Student: What is the target, and where does the binder sit?

Tutor: It is RaiA, a bacterial ribosome-associated translation inhibitor. The binder, a nanobody, sits against two helices and nearby loops, where hydrophobic and charged side chains mix. All structures and binding outcomes here are computed, not measured.

Student: These are the sequences, each numbered sequentially, without an antibody numbering scheme.

Target: MRITARNFELTETLREYISKRLGHLNRYSDHIIDSEIILIEERGQYKGEMIVKVKGRTIKAETKDNDVLKVVDELKDIVIRELKKYEEKLKDHRR

Starting binder: EVQLVESGGGLVQAGGSLRLSCVASGIDLDDNALAWYRQPPGNERDWVATILDDLILFADSVKGRFTVSRDNAKNTLYLQMNSLEPEDTATYYCWDYDEKIWGQGTLVTVSS

With the starting binder as incumbent, what does L57M/Y97M do to affinity?

Tutor: It reduces predicted affinity. In CDR2, M57 keeps the leucine's contacts with target T13 and Y17 and adds L69. In CDR3, Y97 lies against target L69, K70 and D73, whereas methionine only grazes the surface. Losing the ring may be the cost.

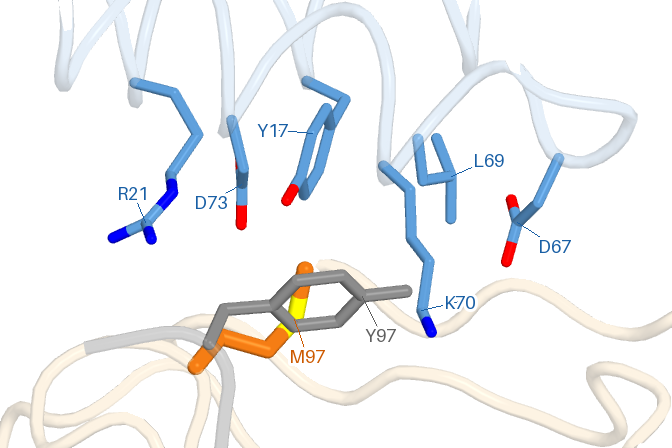
Y97M near target L69, K70 and D73, with the old side chain gray, the new one orange and target residues blue. These views use one predicted model apiece and draw its polar contacts as dashes; only those that persist from model to model count as bonds in the text.

Student: Does D53T/Y97F raise, lower or preserve binding?

Tutor: It roughly preserves predicted binding, so the incumbent stays. Binder F97 keeps the tyrosine's packing, while T53 gives up a salt bridge to target K20. Neither that bridge nor the tyrosine hydroxyl seems essential in this pose.

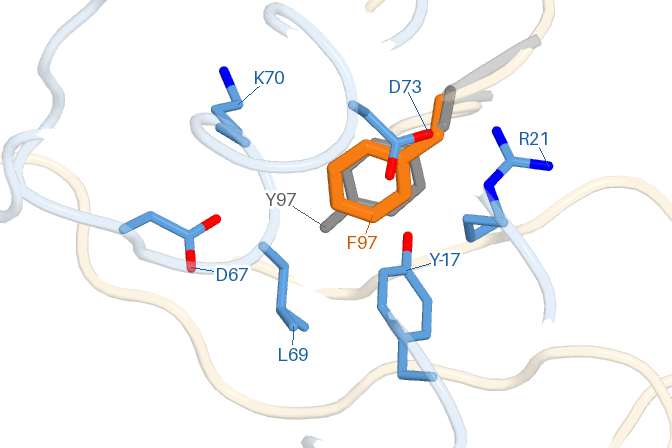
Y97F near target L69, K70 and D73.

Student: With L55F/Y97L, would the complex be more or less stable?

Tutor: Far less stable, by prediction. Binder L55 rests on target E16, Y17 and K20, and Y97 on the other helix. The variant has no reliable placement, so its contacts cannot explain the loss.

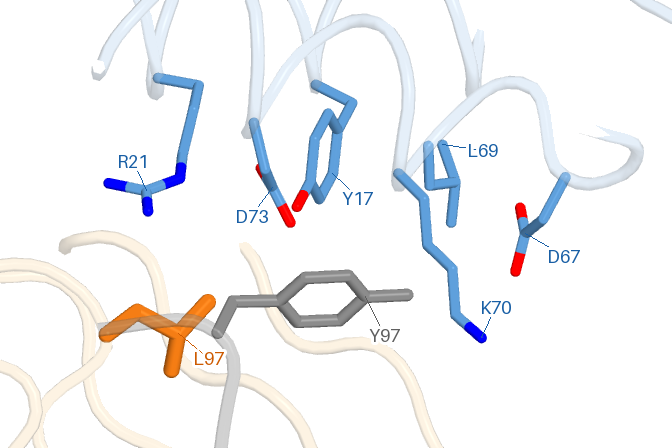
Y97L near target L69, K70 and D73.

Student: Would L57Y/E99R count as affinity-maturing?

Tutor: Yes, predicted affinity improves, and this becomes the incumbent. Binder position 57 moves from target T13 and Y17 to V68 as the pose shifts. Binder A33 now meets target Y17, and L52 meets T13, while W47 trades L69 for N66. Position 99 makes no steady contact either way, though its charge reversal could still contribute.

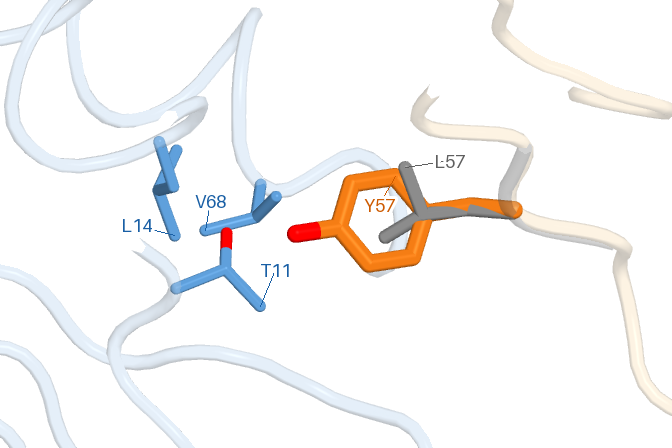
L57Y near target T11, L14 and V68, with the old binder overlaid on the new pose.

Student: Does A33I disrupt association?

Tutor: Yes, severely in the prediction, with no dependable pose. Binder A33, in CDR1, sits against target Y17, and a larger, branched side chain probably cannot fit there.

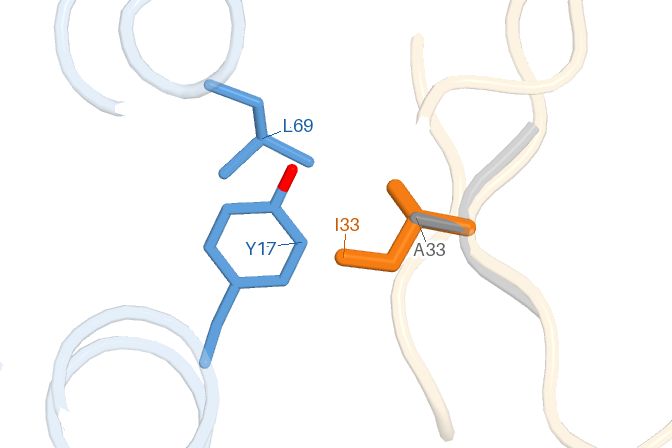
A33I overlaid on the earlier pose, near target Y17 and L69.

Student: What does D53S/Y97S/D98R do to affinity?

Tutor: Predicted affinity falls sharply, and the placement is uncertain. Binder D53 only brushes target T13, but Y97 now hydrogen-bonds to target D67 and packs against D67 and L69, which serine could hardly match. Binder D98 pairs with target R21, which would likely repel arginine.

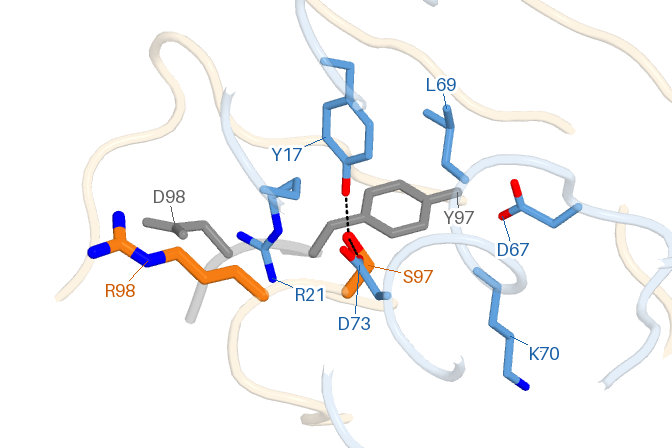
Y97S and D98R near target R21, D67 and L69.

Student: Does D31Y/Y57F/D98E raise, lower or preserve binding?

Tutor: It lowers predicted binding. The pose shifts, with binder F57 leaving target V68 for T13, L14, Y17 and L69, and Y31 just reaching R21. Binder E98 bridges to target R21 and K76 but approaches the acidic D73 and D77, which may offset the gain.

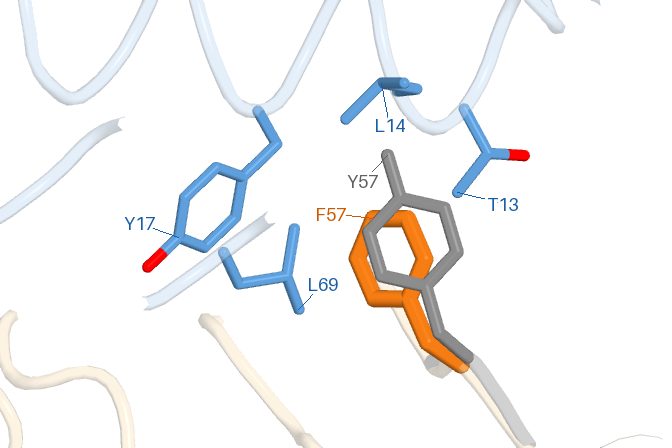
Y57F near target T13, L14, Y17 and L69, with the old binder overlaid on the new pose.

Student: How stable would the complex be with L52M/L55K/Y97V?

Tutor: Much less stable in the model, with no convincing pose. The changes replace binder L52 against target T13, Y17 and L69, L55 against T13, and the ring reaching D67. Their effects cannot be separated.

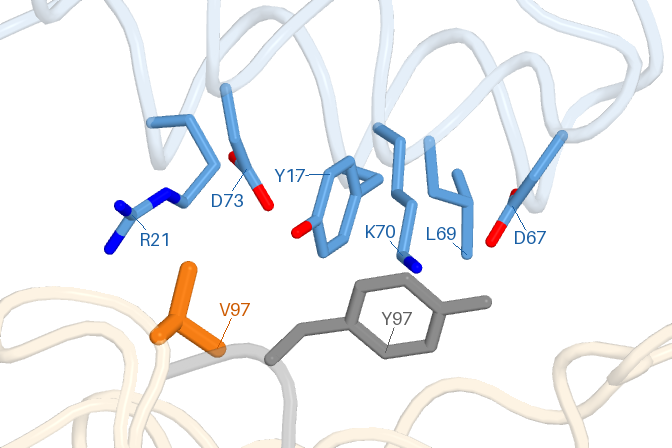
Y97V near target R21, D67 and L69.

Student: Is T50R/D54H affinity-maturing?

Tutor: No, it greatly erodes predicted affinity and leaves the pose unresolved. In CDR2, T50 touches target L69 and D54 hydrogen-bonds to target T13. Arginine may crowd the leucine, and histidine may lose the bond.

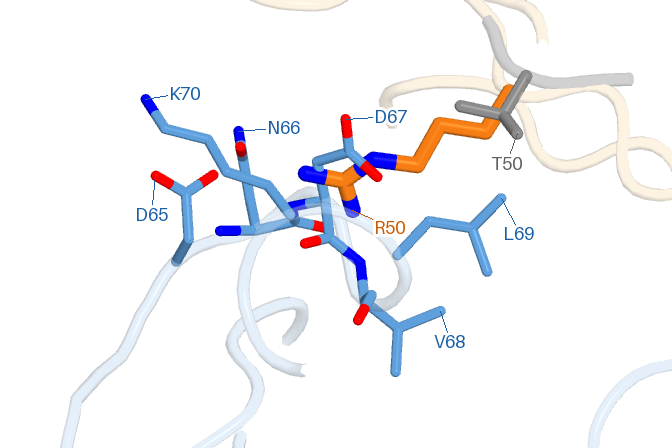
T50R overlaid on the earlier pose, near target D67, V68 and L69.

Student: Does L52I/Y57V/Y97H disrupt association?

Tutor: Yes, predicted association is far weaker, and no pose is trustworthy. This reshapes the binder leucine against target Y17 and removes the tyrosines at target V68 and D67. The smaller replacements plausibly fall short of those partners.

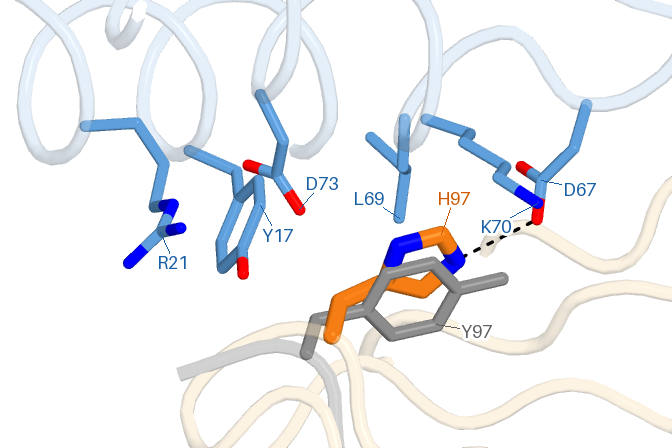
Y97H near target R21, D67 and L69.

Student: What does L55T do to affinity?

Tutor: It raises predicted affinity, giving a new incumbent. Binder leucine only leans on target T13, whereas threonine hydrogen-bonds to it. A small polar partner appears to suit that hydroxyl-bearing residue better.

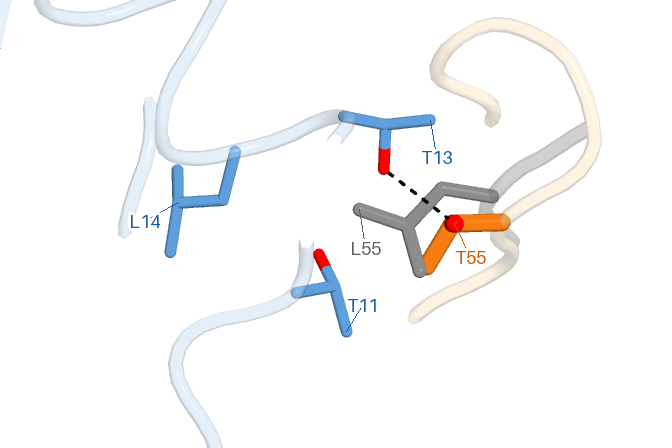
L55T near target T11, T13 and L14.

Student: Does D30S/A33P raise, lower or preserve binding?

Tutor: It raises predicted binding, and both changes carry forward. Binder P33 packs against target Y17 as alanine does, and position 30 has no steady contact before or after. Proline is compact and may stiffen CDR1, but the contacts do not explain the gain.

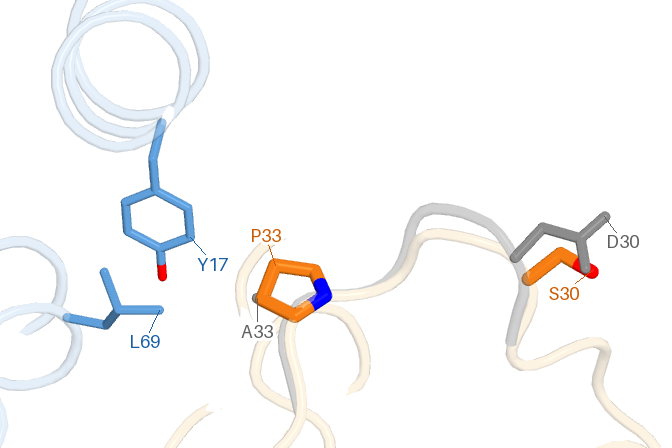
A33P and D30S, with target Y17 and L69.

Student: Would L52I/D98L make the complex more or less stable?

Tutor: It is predicted to be far less stable. Binder I52 keeps target T13 and Y17 but loses L69. Binder L98 still touches target R21 but cannot form the aspartate's salt bridge. Either loss could matter.

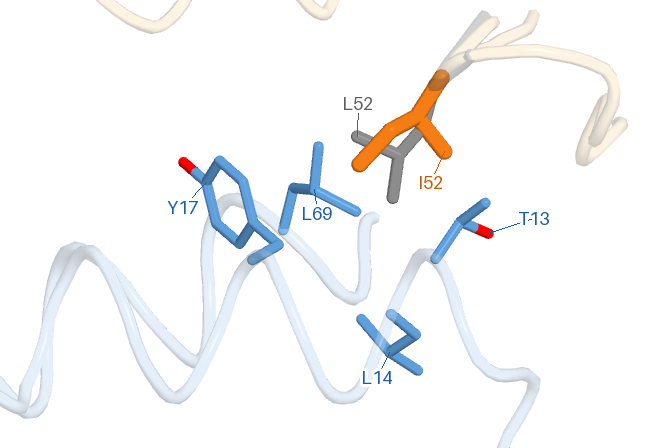
L52I near target T13, L14, Y17 and L69.

Student: Would L29I/D31N/D53G mature affinity?

Tutor: Yes, by prediction, and it becomes the incumbent. Binder positions 29 and 31 remain without steady contacts. Binder D53 touches target T13 but lies near the acidic E16, so glycine may relieve repulsion while scarcely touching T13. Binder D98 gains a salt bridge to target K20, while K100 loses one to D77.

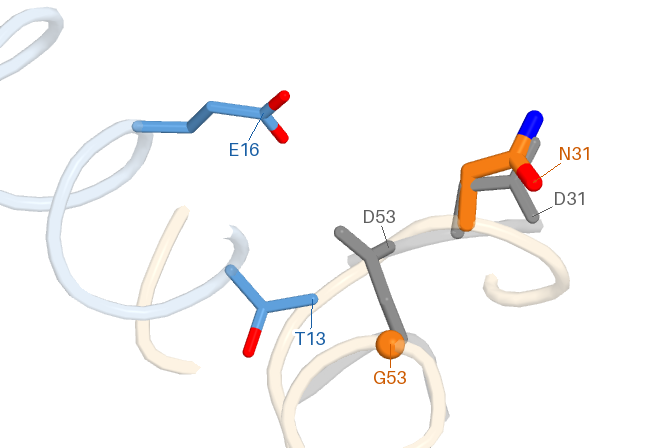
D53G and D31N, with target T13 and E16.

Student: Does Y97L/D98N disrupt association?

Tutor: Yes, heavily, in the model. The binder adopts a different pose, with L97 only skimming target Y46 and V68. Binder N98 hydrogen-bonds to target Y46, D67 and the V68 backbone, which apparently cannot replace the tyrosine's contacts and the bridges to K20 and R21.

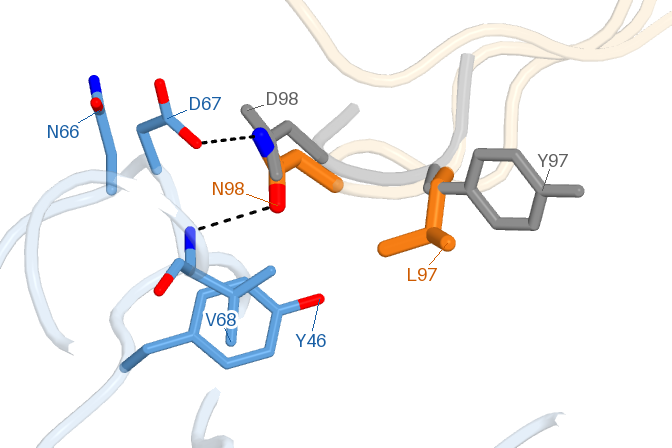
D98N and Y97L near target Y46, D67 and V68, with the old binder overlaid on the new pose.

Student: What does Y97F alone do to affinity?

Tutor: It reduces predicted affinity. Binder F97 keeps the backbone hydrogen bond to target R21 and the packing on L69, but loses D67. Binder W47 and T50 bond to D67 instead, while the T55 hydrogen bond and the bridge to target K20 disappear. The hydroxyl seems to matter now that it has a partner, which it lacks in the starting pose.

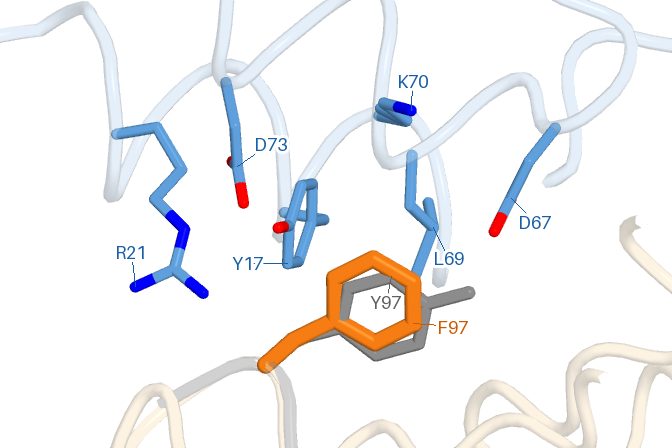
Y97F near target R21, D67 and L69.

Student: Does P33D/T50P/L52Y raise, lower or preserve binding?

Tutor: It lowers predicted binding greatly, leaving no credible pose. Binder P33, T50 and L52 together cover target Y17 and L69. Charge, a constrained backbone or extra bulk could each upset that patch.

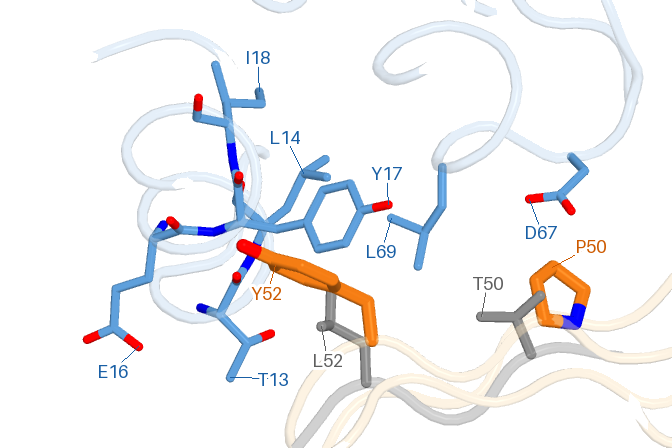
L52Y and T50P overlaid on the earlier pose, near target T13, L14, Y17 and L69.

Student: Which design is best overall?

Tutor: The one carrying L29I/D30S/D31N/A33P/D53G/L55T/L57Y/E99R. Its predicted binding is far better than the start's, with a confidently modelled interface.

Final binder: EVQLVESGGGLVQAGGSLRLSCVASGIDISNNPLAWYRQPPGNERDWVATILGDTIYFADSVKGRFTVSRDNAKNTLYLQMNSLEPEDTATYYCWDYDRKIWGQGTLVTVSS

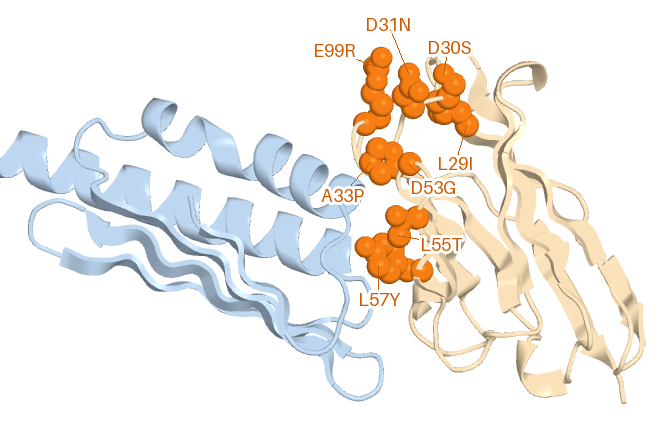
The final complex, with the target pale blue, the binder pale orange and side chains that differ from the start as orange spheres.

Student: What does this target want from a binder?

Tutor: The predictions favor close-fitting cover for target L14, Y17 and L69: compact proline at binder position 33, threonine at 50 and leucine at 52. Tyrosine at 57 covers target V68, and threonine at 55 hydrogen-bonds to T13. Tyrosine at 97 packs on target L69 and hydrogen-bonds to D67, which the binder's framework Y37 and W47 also contact. Aspartate at 98 pairs with target K20 and R21.

They argue against branched bulk at binder position 33 and losing the hydroxyl at 97 in this pose. More tentatively, since those changes come in groups, avoid an acid at 53 near target E16, non-aromatic residues at 97, and replacing T50, L52 or D98 in the binder.